# Varying a minibinder against CcdB

Our target was the bacterial toxin CcdB.

Target sequence: MSQFTLYKNKDKSSAKTYPYFVNVQSDLLDNLNTRLVIPLTPIDLLDKKAPSHLCPTIHIDEGDFVMLTQQMTSVPVKILTDPVNELSTFRNEIIAAIDFLVTGI

Starting minibinder: SKIEEIIKAMLKLLEKAKEAKEKADKDGDPDSTISPILEATRELNEVIEKNGGGDYYFLFFIFIILLDILFNKN

Modelled complex:
């Protein structure tokens, strides 16, 4: 499970709001039993307030989503079992959003 | 104090995450940890924002590290 792989959320109670997670953890840390992930939410579920820099829009074959960078969290690797896409083409936007979360720039 | 209030919330949310992990392990259903983890993360962010925001975001990363330790122990 490599960095920027998109995984389907298999938890039925949260999957409608957060259908996918993106792994943002460096591949250098593959020996850990957890992964740092950011949830994606469908753009249609968002209110009138979708910040672009912190929360980039991701347009992929699965649909249109917003990455909720402020909801970044650590999950066990054993829940990341259904890879559905690779977001490597969004690497610069994802890294910029994480930098903005940490530094505010 | 504001930092004491954030730490109290953090410890309560870690206990909830531990309970969710124990239940998920018992039931053989690791996916059931996802909703409690996301809720705990969101609730902690709300407490941090309520108590001063940016100056206390290092506690959010400490919380993420503690979740990592919890899930790596067994």

Every structure and binding effect you will meet here is a computed estimate, not a measurement.

## 1. I37A and F60D

Looking at I37A with F60D, the predicted binding verdict was unfavorable. The variant could not be placed reliably on CcdB, so the starting design remained the running best. The binder's Ile37, in helix 2, had rested against target Thr73, while Phe60, in helix 3, had grazed target Gln70 and Met72. Alanine offers less surface and aspartate is costly to bury, so either could have been responsible.

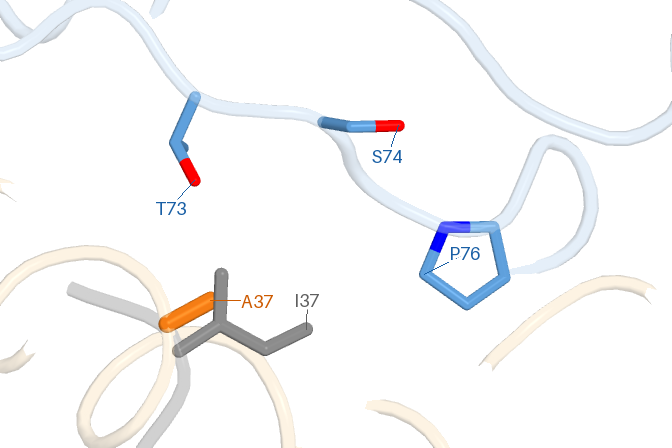
I37A near target Thr73, Ser74 and Pro76, with the old side chain in gray, the new one in orange and target residues in blue. Each close-up shows one of several predicted models, with close polar atoms joined by dashes; the text goes by what most predictions agree on, which may be fewer bonds.

## 2. F61H and D68E

In the F61H, D68E variant, predicted recognition of the target was poorer than in the running best. Both positions lie in the binder's helix 3, where Phe61 had leaned on target Val102 and Asp68 had hydrogen-bonded to target Thr34. With the new pose uncertain, we can only infer that histidine was too polar for the valine, or that glutamate was too long for its spot.

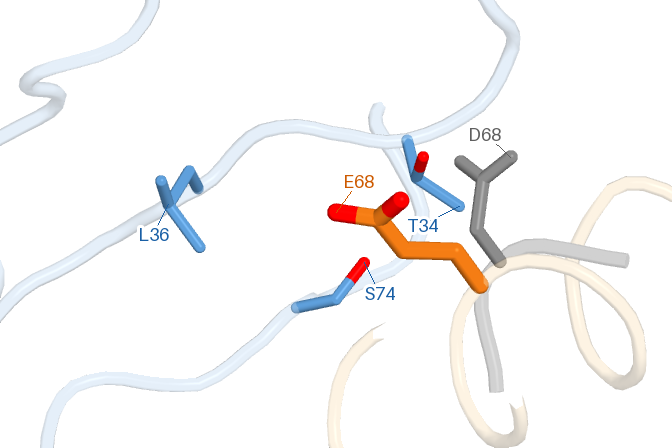
D68E beside target Thr34, Leu36 and Ser74.

## 3. T41Q and I64Y

The computed effect of T41Q and I64Y on binding was unfavorable, and no dependable complex emerged. Notice that both original residues met the target's Thr73. From helix 2, the binder's Thr41 had hydrogen-bonded to it and also touched target Gln71; from helix 3, Ile64 had pressed against it. Both replacements are larger, so crowding was a plausible cause.

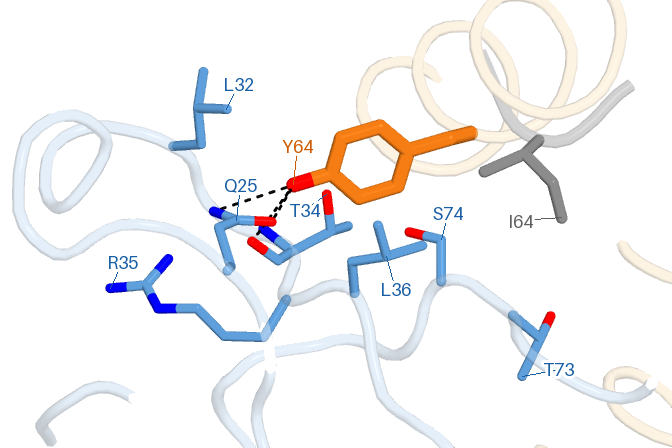
I64Y with target residues including Thr34, Leu36, Thr73 and Ser74.

## 4. T41I and R42F

Next came T41I and R42F, and the prediction was probable impairment, with no trustworthy pose. Isoleucine keeps threonine's branched shape but lacks the hydroxyl that the binder had offered to target Thr73. Next door, a rigid ring replaced the flexible Arg42, which had lain against target Gln71. More hydrophobic surface may simply not have suited these polar partners.

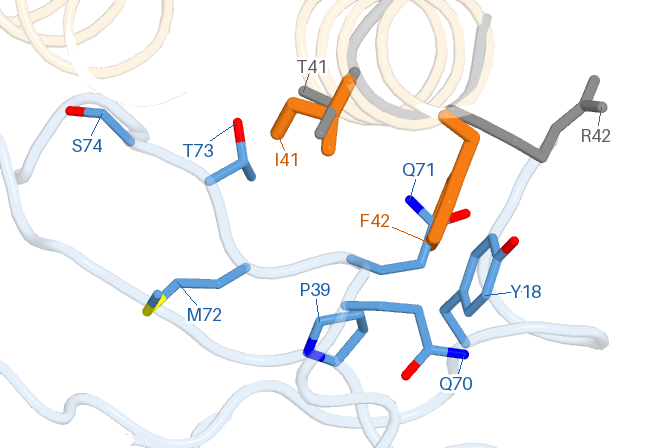
T41I and R42F, laid onto the earlier design's pose, near target Tyr18, Gln71 and Thr73.

## 5. D25S and L67S

With D25S and L67S, predicted binding weakened and the binder's position became uncertain. Its Asp25, in helix 1, had only brushed target Lys78, and Leu67, in helix 3, had only brushed target Thr73 and Ser74. Such faint contacts hardly explain the result. Perhaps two serines, which favor helices less, unsettled the binder itself.

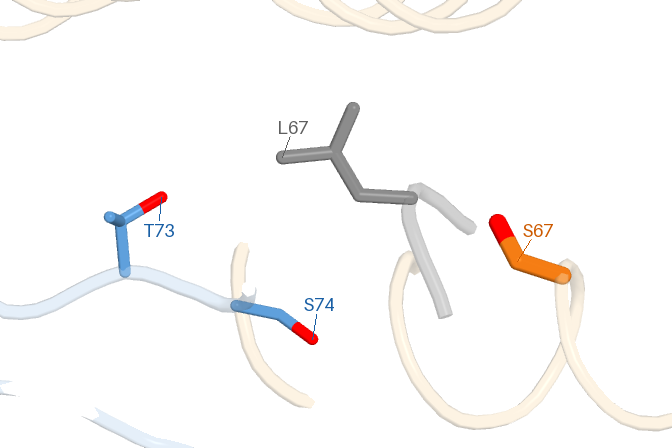
L67S, laid onto the earlier design's pose, beside target Thr73 and Ser74.

## 6. P30A and F71R

For P30A with F71R, the modelled verdict on binding was unfavorable, and the docking was unreliable. The binder's Pro30, in helix 2, had sat against target Lys78, and Phe71, in helix 3, against target Pro76. A proline ring is a natural partner for a nonpolar side chain, so charged arginine may have been a poor match. Losing the binder's own rigid proline could also have mattered.

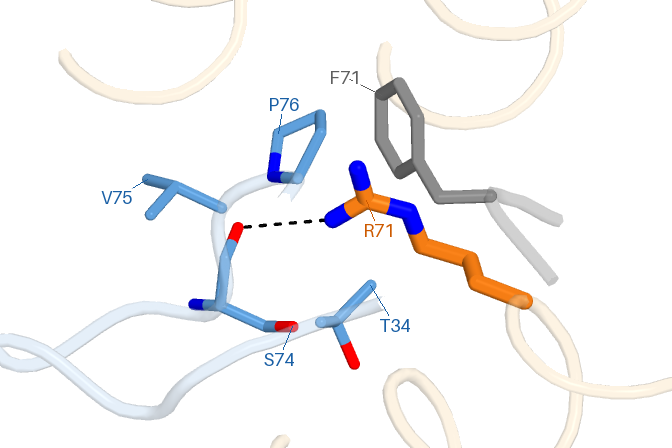
F71R near target Thr34, Ser74, Val75 and Pro76.

## 7. I37V and N72M

The I37V, N72M variant was expected to recognize CcdB less well than the running best, and it found no convincing placement. Valine shortened the binder side chain that had reached target Thr73. In helix 3, the binder's Asn72 had nestled against target Asn33, hydrogen-bonding to both its side chain and its backbone. Methionine is poorly equipped for such bonds, which suggests one source of the loss.

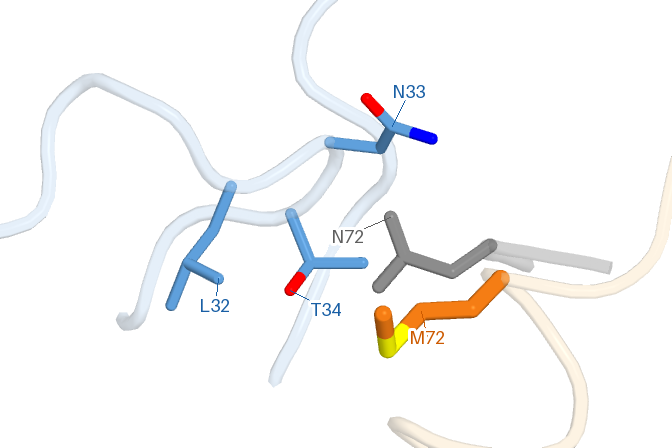
N72M beside target Leu32, Asn33 and Thr34.

## 8. R42W and F61W

R42W and F61W together had an unfavorable predicted effect on binding. The binder's Arg42 had met target Gln71, and Phe61 had met target Val102, but the variant's pose was too doubtful to say what replaced those contacts. Tryptophan is the bulkiest side chain, and one or both may have lacked room.

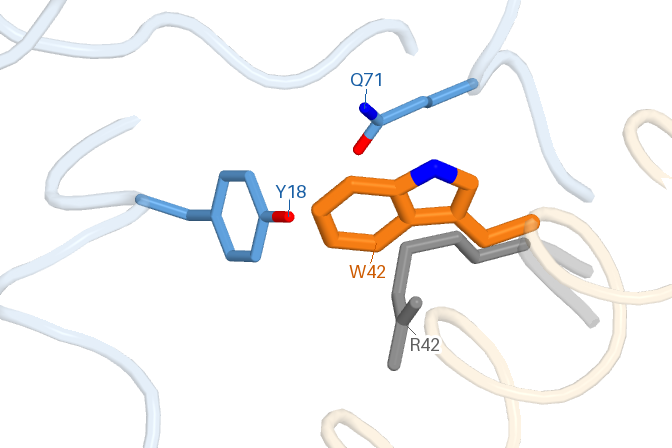
R42W near target Tyr18 and Gln71.

## 9. I64V and F71M

The forecast for I64V and F71M on the target was probable impairment, without a credible binding geometry. These are mild mutations, both keeping the binder's helix 3 hydrophobic. Still, valine has less reach than the isoleucine that had touched target Thr73, and methionine is floppier than the ring that had covered target Pro76. Shape may have mattered as well as hydrophobicity.

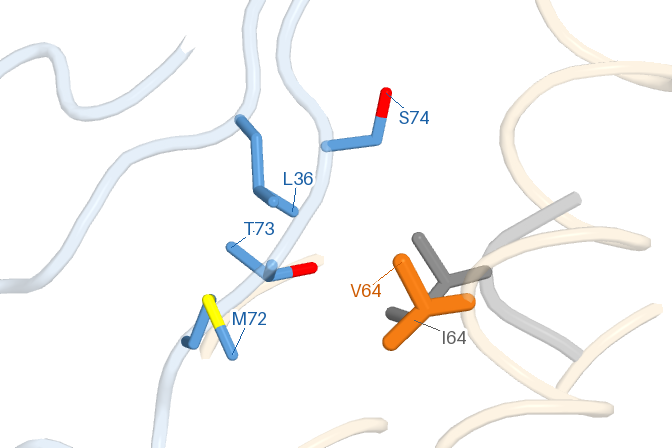
I64V near target Leu36, Met72, Thr73 and Ser74.

## 10. I64Q and F71S

With I64Q and F71S, computed binding weakened, and the arrangement of the two proteins was unresolved. Here the same two binder positions turned polar, presumably giving up the nonpolar contacts with target Thr73 and Pro76. The starting design was still the running best.

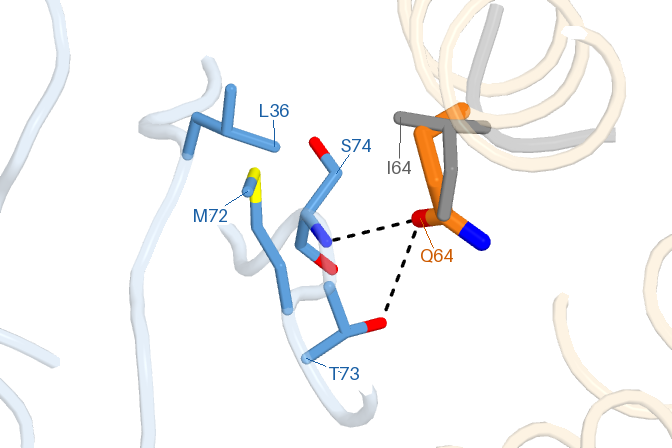
I64Q near target Leu36, Met72, Thr73 and Ser74.

## 11. I34V and D68S

Looking at I34V with D68S, the predicted verdict was strongly favorable, and this variant became the running best. In the binder's helix 2, Val34 kept isoleucine's contacts with target Asp11, Phe21 and Ile79, but lost Asn9. In helix 3, Ser68 hydrogen-bonded to target Ser74, whereas aspartate had bonded to Thr34.

Elsewhere, the binder's Asp31 gained a salt bridge to target Lys10, and Ile37 reached target Val75. A small, uncharged serine may have let the binder settle more comfortably, although the two mutations arrived together and we cannot divide the credit.

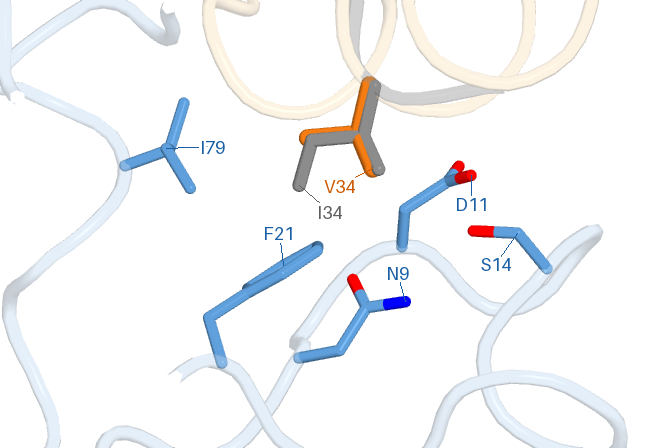
I34V among target Asn9, Asp11, Ser14, Phe21 and Ile79.

## 12. F60L and L67M

In the F60L, L67M variant, modelled recognition was poorer than in the running best, so neither mutation was kept. The binder's Leu60 skimmed target Gln70 and Met72, as phenylalanine had, and now Leu101 too. Met67 stayed faintly in touch with target Ser74 but lost Thr73.

The binder even added contacts, from Asn45 to target Gln70 and from Ile64 to target Leu36 and Met72. The contacts do not account for this decline, a reminder that more touching need not mean a better design.

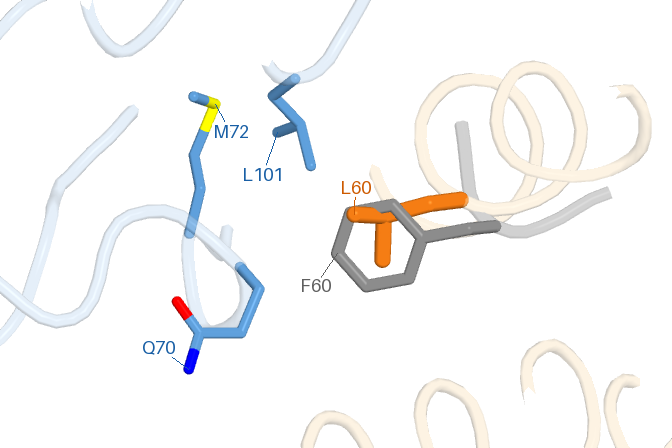
F60L near target Gln70, Met72 and Leu101.

## 13. D31F and V34Y

The predicted effect of D31F and V34Y on binding was severely unfavorable, leaving no reliable pose. Phenylalanine could not supply the salt bridge that the binder's Asp31 had made with target Lys10. Tyrosine, meanwhile, brought a large ring to where Val34 had fitted among target Asp11, Phe21 and Ile79. Crowding there was a reasonable suspect, alongside the lost charge.

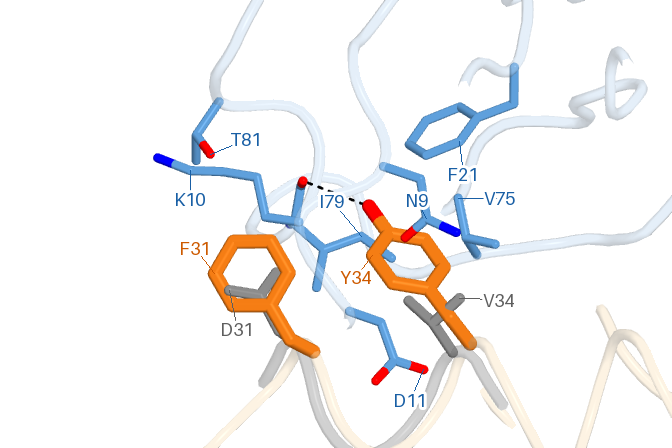
V34Y and D31F with target residues including Lys10, Asp11, Phe21 and Ile79.

## 14. V34I and F60H

For V34I and F60H on the target, the prediction was probable improvement, and both were carried forward. Position 34 returned to isoleucine, with the same target partners as valine: Asp11, Phe21 and Ile79. The binder's His60 hydrogen-bonded to the backbone of target Met72, where phenylalanine had made only glancing contact. Histidine's ring nitrogens allow a bond that phenylalanine and leucine cannot make, which may have helped.

The binder's Tyr57 also gained contact with target Gln70, and Ile64 with target Leu36 and Met72. On the other side of the ledger, binder Asp31 lost target Lys10, salt bridge included, and binder Ser35 lost its backbone hydrogen bond to target Asp11. Apparently those links were dispensable here.

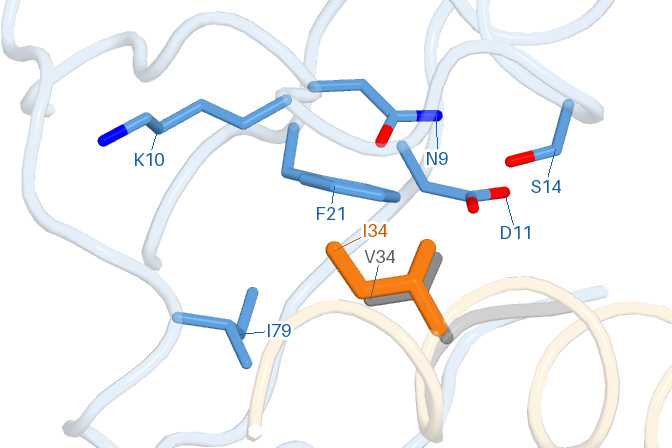
V34I with target residues including Asp11, Phe21 and Ile79.

## 15. I37E and R42A

With I37E and R42A, predicted binding weakened sharply, and the variant could not be docked with any assurance. The binder's Ile37 had covered target Thr73 and Val75, so glutamate probably pushed a charge into a largely nonpolar contact. Alanine also removed the long side chain that had met target Gln71. Both mutations were dropped.

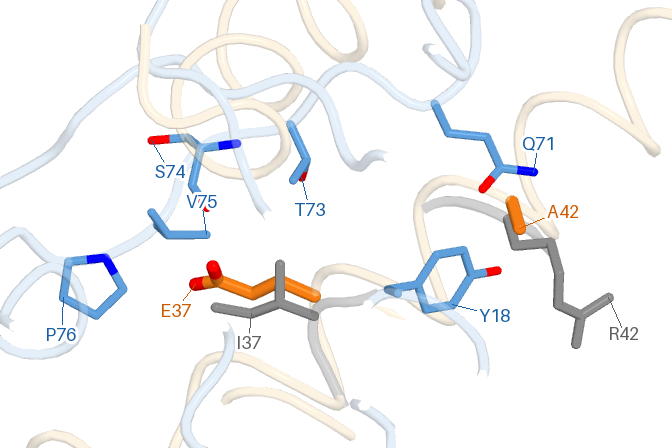
I37E and R42A, laid onto the earlier design's pose, near target Gln71, Thr73 and Val75.

## 16. F71L and N72E

Looking at F71L with N72E, the computed binding verdict was favorable, making this the new running best. Where phenylalanine had met only target Pro76, the binder's Leu71 met Thr34, Ser74, Val75 and Pro76. Its compact, branched shape seemed to suit that surface.

The binder's Asn72 had been touching target Asn33 and hydrogen-bonding to its backbone and to Thr34. Glu72 lay along target Leu32, Asn33 and Thr34, bonding to both backbone and side chain of the last two. Extra reach with a polar tip plausibly helped, though either mutation could have driven the gain. Meanwhile, binder Arg42 lost its contact with target Gln71.

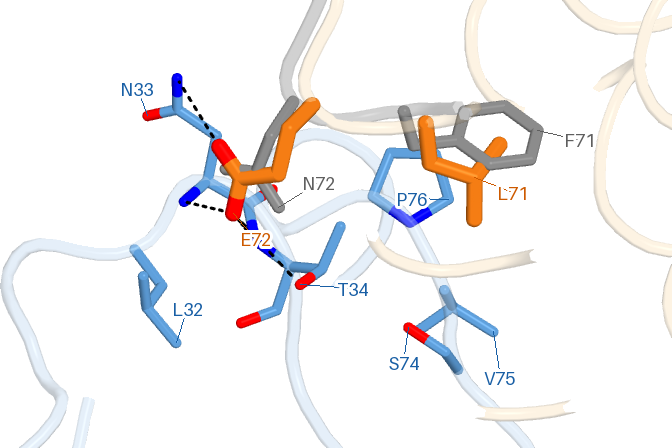
N72E and F71L against target Leu32, Asn33, Thr34, Ser74, Val75 and Pro76.

## 17. F63E and I64H

In the F63E, I64H variant, expected recognition was far poorer than in the running best, and no believable complex formed. The binder's Phe63 had only just reached target Thr73, but Ile64 had been seated against target Leu36, Met72 and Thr73. A flat, polar histidine probably fitted that hydrophobic patch badly, and glutamate at 63 may have disturbed the binder's own packing.

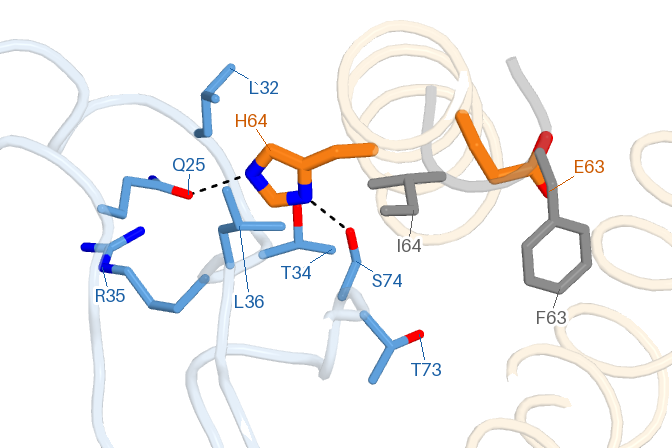
I64H and F63E with target residues including Thr34, Leu36, Thr73 and Ser74.

## What CcdB wants from a binder

The best design overall was variant 16, which carried F60H, D68S, F71L and N72E. It had a confidently modelled interface and was predicted to bind far better than the starting design.

Final sequence: SKIEEIIKAMLKLLEKAKEAKEKADKDGDPDSTISPILEATRELNEVIEKNGGGDYYFLHFIFIILLSILLEKN

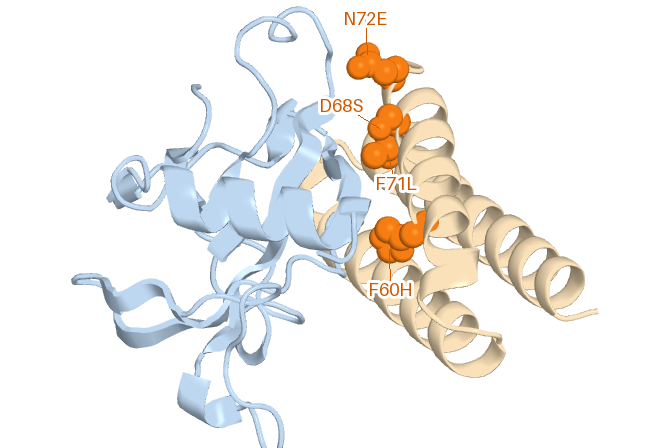
The final complex, with the target in pale blue, the binder in pale orange and side chains that differ from the start as orange spheres.

So what did the predictions favor? Mutations always came in pairs, so take each preference as an inference.

On the binder's helix 2, they favored isoleucine or valine at 34, against target Phe21 and Ile79, and isoleucine at 37, against target Thr73 and Val75. Thr41 supplied a hydroxyl for target Thr73. Binder Pro30, Leu38 and Asn45 completed that face, meeting target Lys78, the Tyr18 and Phe21 rings, and Gln70, respectively.

On helix 3, they favored hydrophobic side chains of the right shape: Phe61 against target Leu101 and Val102, Ile64 against target Leu36, Met72 and Thr73, and Leu71 against target Val75 and Pro76, with Leu67 resting on target Ser74. Around these they favored well-placed hydrogen bonds, from binder Tyr57 and His60 to the target backbone at Gln70 and Met72, from Ser68 to target Ser74, and from Glu72 to target Asn33 and Thr34.

They argued against large rings at binder positions 34, 42 and 64, against shrinking Ile37 or Ile64, and against polar or charged residues at 37, 61, 64 and 71. They also argued against giving up the hydrogen-bonding groups at 41 and 72. In the models, CcdB preferred snug, moderately sized hydrophobic residues bordered by polar ones that could reach a partner.